The target is S-adenosylmethionine decarboxylase from the Patescibacteria group.

Target sequence: MKSPRYHVIVDLTHAKPDVIRDQSRLEQFLKDIVTRVEMKIISGPTAVQGVPENPGLSAFAVLDYSHAAVHTFTEHDEVMIDIFSCKPFDREKARQAVLETFATPESDVRSQEIWWQSQTV

Starting nanobody sequence: QVQLQESGGGSVQPGGSLTLSCAASGYTGDIPRMGWFRQAPGKENEGVAAIYIEDDVTTYADSVKGRFTISRDNAKDTVYLRMNSLKPEDTAIYYCASRVIDPSGFTSKTYWGQGTQVTVSS

Predicted complex (target, then binder):
């Protein structure tokens, strides 16, 4: 089926402080998670520093079937991961990669999964 | 109501080993995480180890990596903390904790056991 949309958001609290402040680790994480879900990066990953009033890092990659992004919030040691795809992907492997990269024994993980099919026009 | 039953605490010499266990009962939904916290005299609680049940992912505090191993018995809703190469600074009350996240993914509740004492001394 050519038209499905898959969107996964994962939030994690009490994330590893050194990881969420390291641009290279965020870029490597995007490469790793994309490989795990069997997609390819066609642009990026690109990491940038956020604005002073909302401190943290962001990294983004365009994939063969849409995008993946990670945002960290260093005032509260939180991270959010966002994967959007027009191709089915293994959501459990994506979530595993997030937990393995960022989780501490104190972390809570929350995930939301949204999917739908596009309508024919 | 969720209940957590710990066992396995005790006293050992430095370099010794102990295994703690924690059995969970009374829950009505998925338990996404079980883990261990500890509180040493005069200190705040710290996370020691956790296992994300459905993901089969473990995580550890830096101070215990390589020495402690968390594992689970799926058939009995029980997690274990195998503690090797124990040091005097591991002396603490160890608490089992279980974290349940509601279906929306935005709120959670933590359930605590009563704690079990681990003492490491010469």

All structures and binding outcomes described here are computed predictions rather than measurements.

## Design 1: F106->H

F106->H alters a CDR3 residue that only grazes target R110 and Q112. The modeled complex suggests that binding is essentially unchanged, and the starting nanobody remains the incumbent. Histidine still brushes R110, so the position appears peripheral.

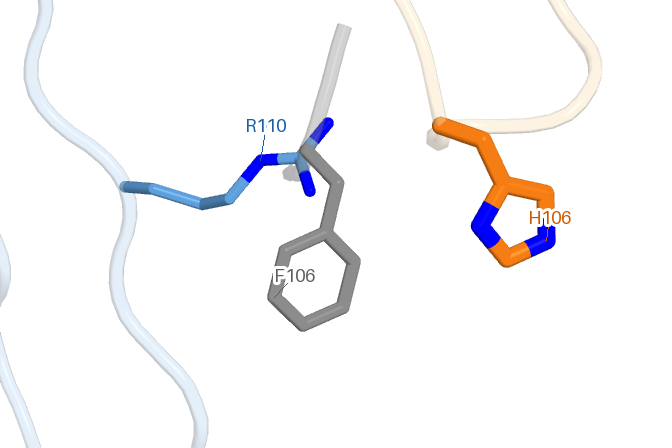
F106->H beside target R110, with the old binder laid onto the new pose (old side chain gray, new orange, target residues blue). Dashes in these pictures mark polar contacts in a single prediction; the text goes by what most predictions agree on, which may be fewer bonds.

## Design 2: E54->R

E54->R reverses the charge of a CDR2 residue lacking any lasting target contact. With this substitution, predicted binding goes up, and the design becomes the incumbent. Arginine forms a salt bridge with target E92, which probably outweighs repulsion from R95 on the same helix.

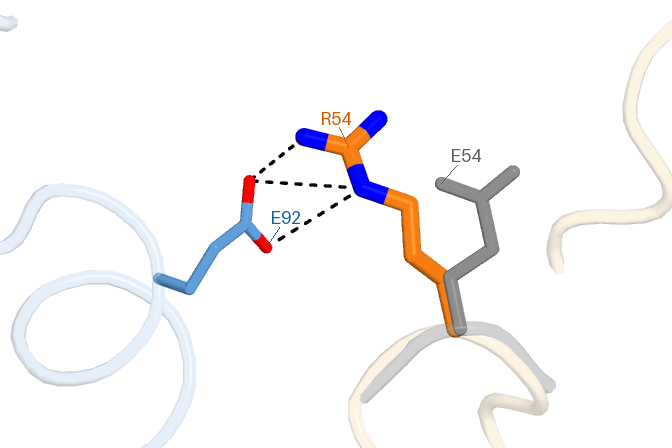
E54->R with target E92.

## Design 3: A50->Y

A50->Y enlarges a CDR2 residue resting against target P105. The variant's predicted grip loosens sharply, and the incumbent stands. The binder can no longer be placed reliably, perhaps because the space beside the proline cannot accommodate a ring.

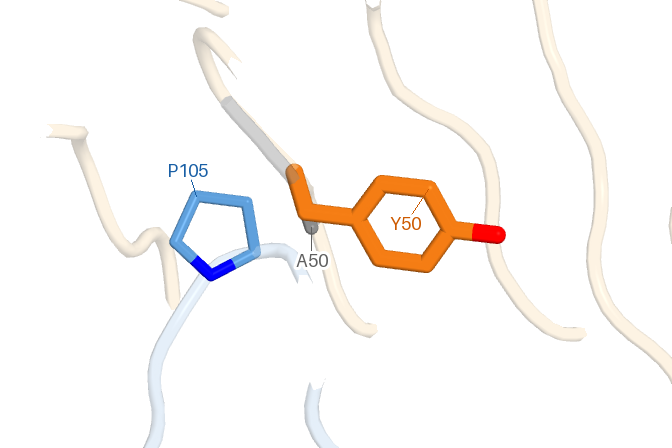
A50->Y with target P105.

## Design 4: Y52->L

Y52->L replaces a CDR2 tyrosine that lies against target L99, A103 and V109 and hydrogen-bonds to the S107 backbone. The modeled complex appears less stable than the incumbent, so tyrosine stays. Leucine reaches only L99, suggesting that it is too small to cover this hydrophobic patch.

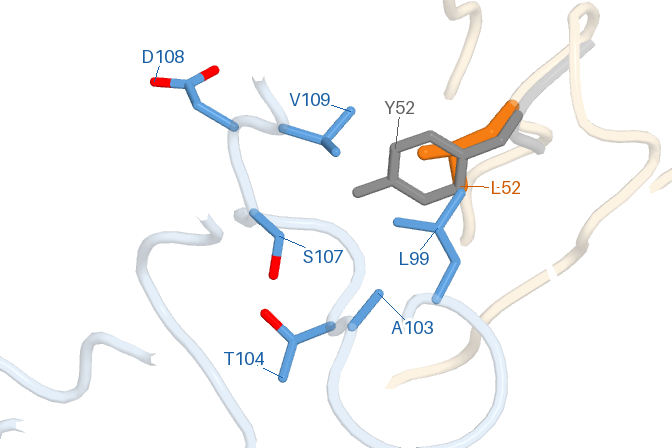
Y52->L with target L99, A103, S107 and V109.

## Design 5: R54->W

R54->W exchanges the CDR2 arginine paired with target E92 for a neutral aromatic residue. The variant is predicted to bind worse and is dropped. Tryptophan finds no stable partner, and binder R33 loses its salt bridge to target D108. The missing charge pairs plausibly explain the decline.

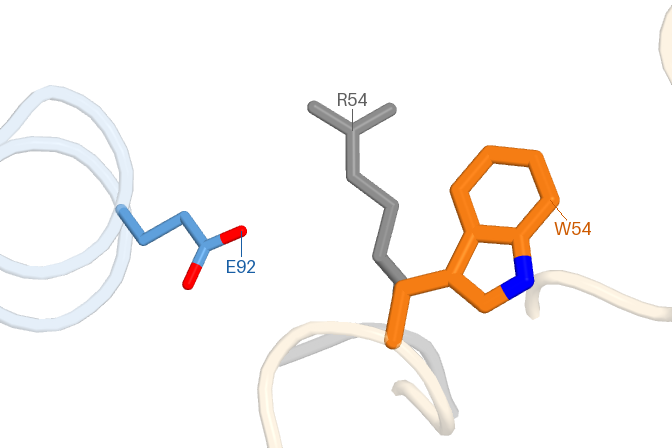
R54->W with target E92.

## Design 6: R99->L

R99->L removes a CDR3 arginine that leans on target D108 and forms a salt bridge with it. Modeling suggests much looser binding, and the substitution is rejected. No dependable bound arrangement emerges, but leucine's inability to pair with aspartate is a likely cause.

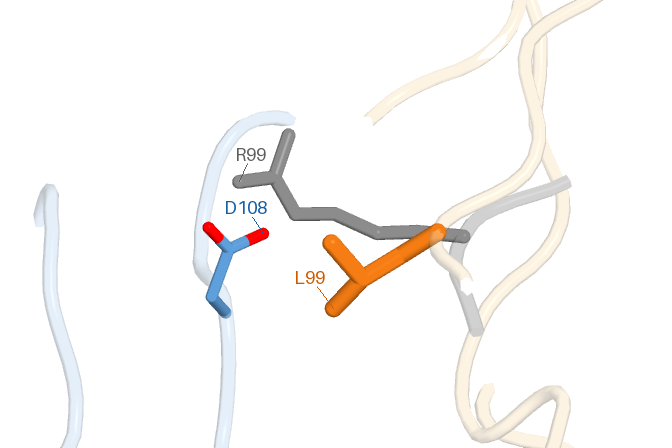
R99->L with target D108.

## Design 7: A50->T

A50->T puts a branched, polar side chain at the CDR2 contact with target P105. Predicted binding goes down, so alanine is retained. Threonine still touches P105 and hydrogen-bonds to its backbone, while binder R54 gains contacts with target R95 and E113. These additions do not explain the loss, although the tyrosine result also hints at limited room.

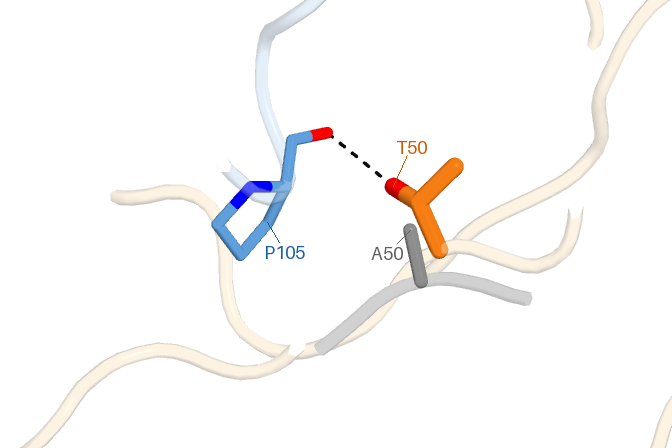
A50->T with target P105.

## Design 8: I101->P

I101->P replaces a CDR3 residue that, in the incumbent, just skims target V109. The computed grip neither tightens nor loosens, and isoleucine stays. Proline makes no persistent contact, and the bridge from binder R33 to target D108 lapses, suggesting that neither interaction is essential here.

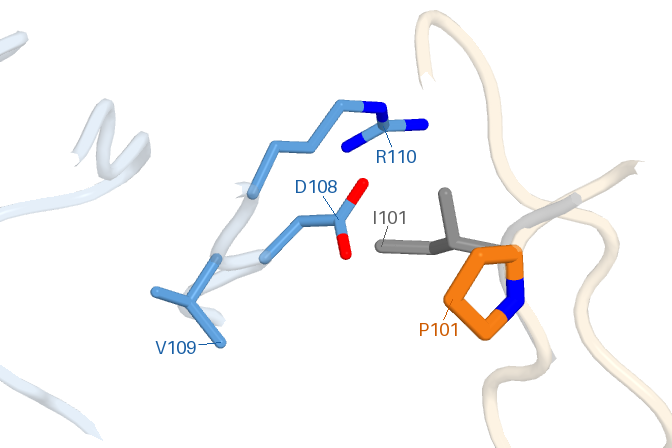
I101->P with target D108, V109 and R110.

## Design 9: D55->E

D55->E lengthens an acidic CDR2 residue. The aspartate sits against target R95 and L99, pairs with the charge of R95, makes a backbone hydrogen bond to Q96 and lies near the like-charged E92. Carrying glutamate, the modeled complex appears more stable and becomes the incumbent. E55 keeps the favorable contacts, adds packing against Q96 and escapes the close approach to E92. Its extra methylene probably positions the charge better along the helix.

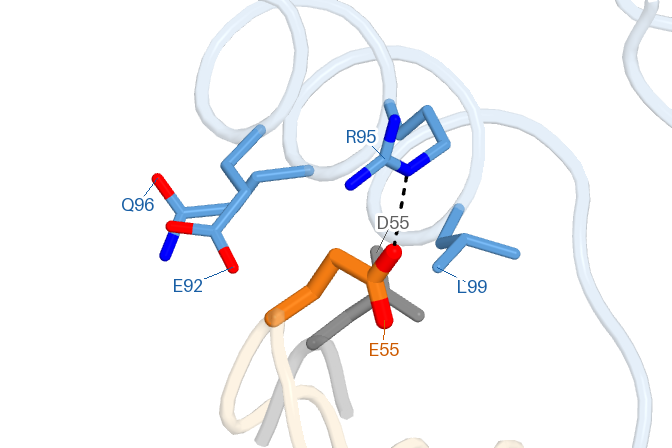
D55->E with target E92, R95, Q96 and L99.

## Design 10: Y52->R and R54->I

Y52->R and R54->I both alter CDR2. The tyrosine covers target L99, A103 and V109, while R54 now lies near target R95 without bridging to E92. The variant is expected to bind far worse and is discarded. R52 retains L99 and the hydrogen bond to target S107 but loses A103 and V109, and I54 scarcely reaches E92. Binder T59 also loses its hydrogen bond to A103. Charge on a hydrophobic patch may be costly, though the two effects cannot be separated.

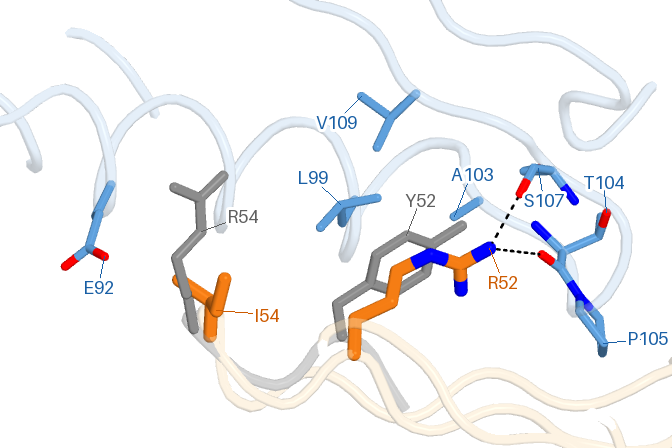
Y52->R and R54->I with target E92, L99, A103, S107 and V109.

## Design 11: S108->F

S108->F adds a ring at a CDR3 position with no regular target partner. The modeled complex suggests no appreciable change in binding, and the incumbent is kept. Phenylalanine settles against target D108, V109 and R110, but this largely charged surface may offer little hydrophobic reward.

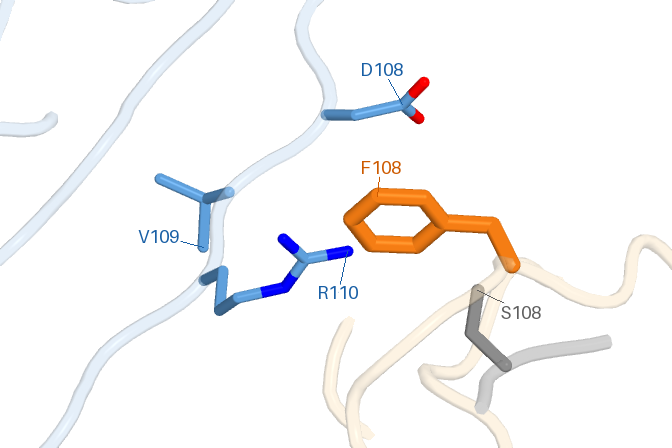
S108->F with target D108, V109 and R110.

## Design 12: Y52->F and G105->T

Y52->F removes the hydroxyl from the CDR2 tyrosine that hydrogen-bonds to target S107, and G105->T changes a CDR3 glycine now without sustained contact. Predicted binding goes up, and both substitutions carry forward. F52 gives up the hydrogen bond but still covers target L99, A103 and V109, suggesting that the ring matters more than the hydroxyl. T105 remains unengaged, while binder R33 gains a hydrogen bond to the target P105 backbone. Neither substitution can be credited alone.

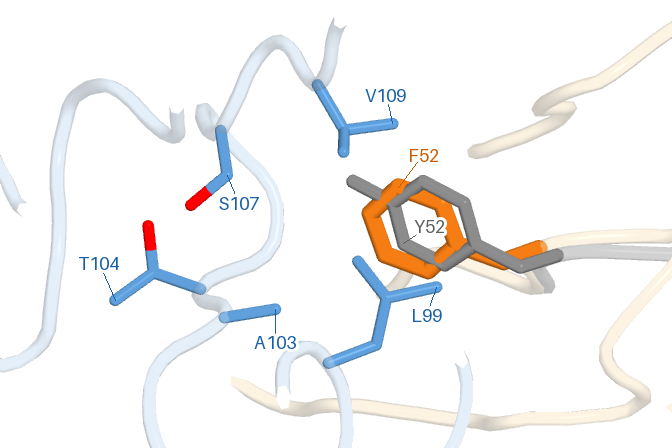
Y52->F with target L99, A103, S107 and V109.

## Design 13: E55->R

E55->R reverses the CDR2 charge that pairs with target R95, alongside Q96 and L99. The predicted grip loosens greatly, so glutamate stays. Arginine bridges to target E92 but brings positive charge beside R95, and binder F37 loses contact with target E106. Turning attraction to R95 into repulsion probably costs more than the new bridge returns.

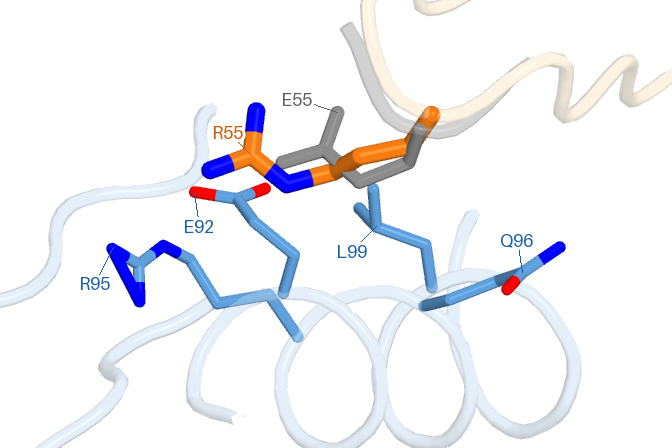
E55->R with target E92, R95, Q96 and L99.

## Design 14: P32->T and S108->F

P32->T in CDR1 accompanies S108->F in CDR3, and neither original residue consistently touches the target. Carrying both, the modeled complex appears more stable and becomes the incumbent. T32 stays unengaged, and F108 lies against target D108, where binder R99 loses its packing but keeps its salt bridge. Binder R33 gains packing against target P105 and E106 and a hydrogen bond to the E106 backbone. Since S108->F alone is neutral in an earlier background, removing proline may free the neighboring R33, although a joint effect remains possible.

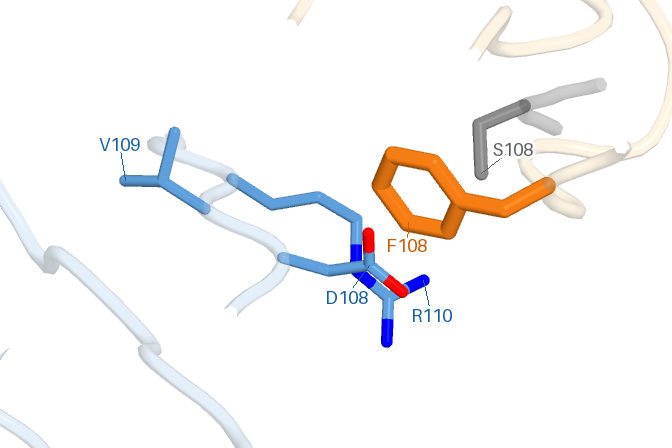
S108->F with target D108, V109 and R110.

## Design 15: F52->S and E55->R

F52->S and E55->R replace, respectively, the CDR2 ring covering target L99, A103, S107 and V109 and the acid paired with R95. The variant is predicted to bind far worse and is dropped. Its placement is too uncertain to assign contacts, but the result agrees with the earlier losses at both positions.

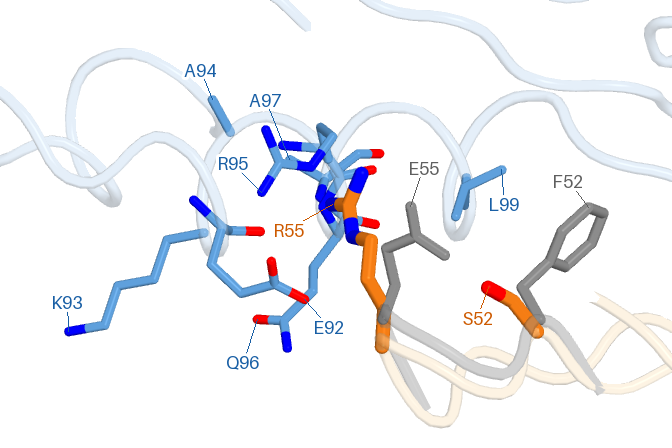
F52->S and E55->R, laid onto the earlier design's pose, with target E92, R95, Q96 and L99.

## What the predictions favor

Design 14 is the best overall and is predicted to bind far better than the starting nanobody, with a confidently modeled interface. It carries P32->T, Y52->F, E54->R, D55->E, G105->T and S108->F.

Final sequence: QVQLQESGGGSVQPGGSLTLSCAASGYTGDITRMGWFRQAPGKENEGVAAIFIREDVTTYADSVKGRFTISRDNAKDTVYLRMNSLKPEDTAIYYCASRVIDPSTFTFKTYWGQGTQVTVSS

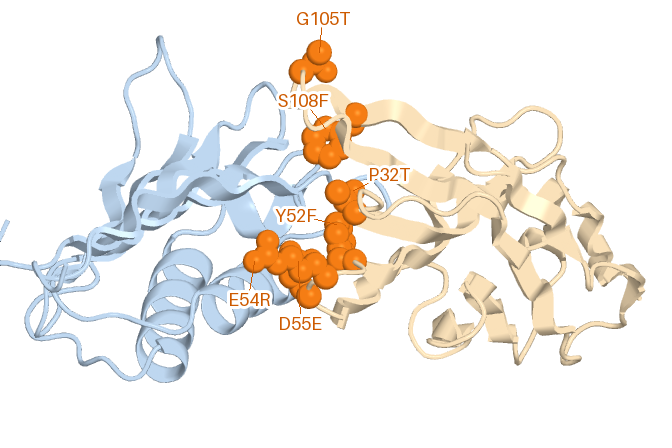
The final complex, with the target pale blue, the binder pale orange and side chains that differ from the start as orange spheres.

Against the target helix, the predictions favor complementary charges: arginine at binder position 54 for E92, and glutamate at 55 for R95. They favor an aromatic ring at 52 over target L99, A103 and V109, a small alanine at 50 against P105, and arginine at 99 for D108. Binder R33, F37, V57 and T59 also support the modeled interface, though none is tested by substitution. The changes to avoid are added bulk at 50, a nonaromatic residue at 52, a hydrophobic one at 54, positive charge at 55 and loss of charge at 99.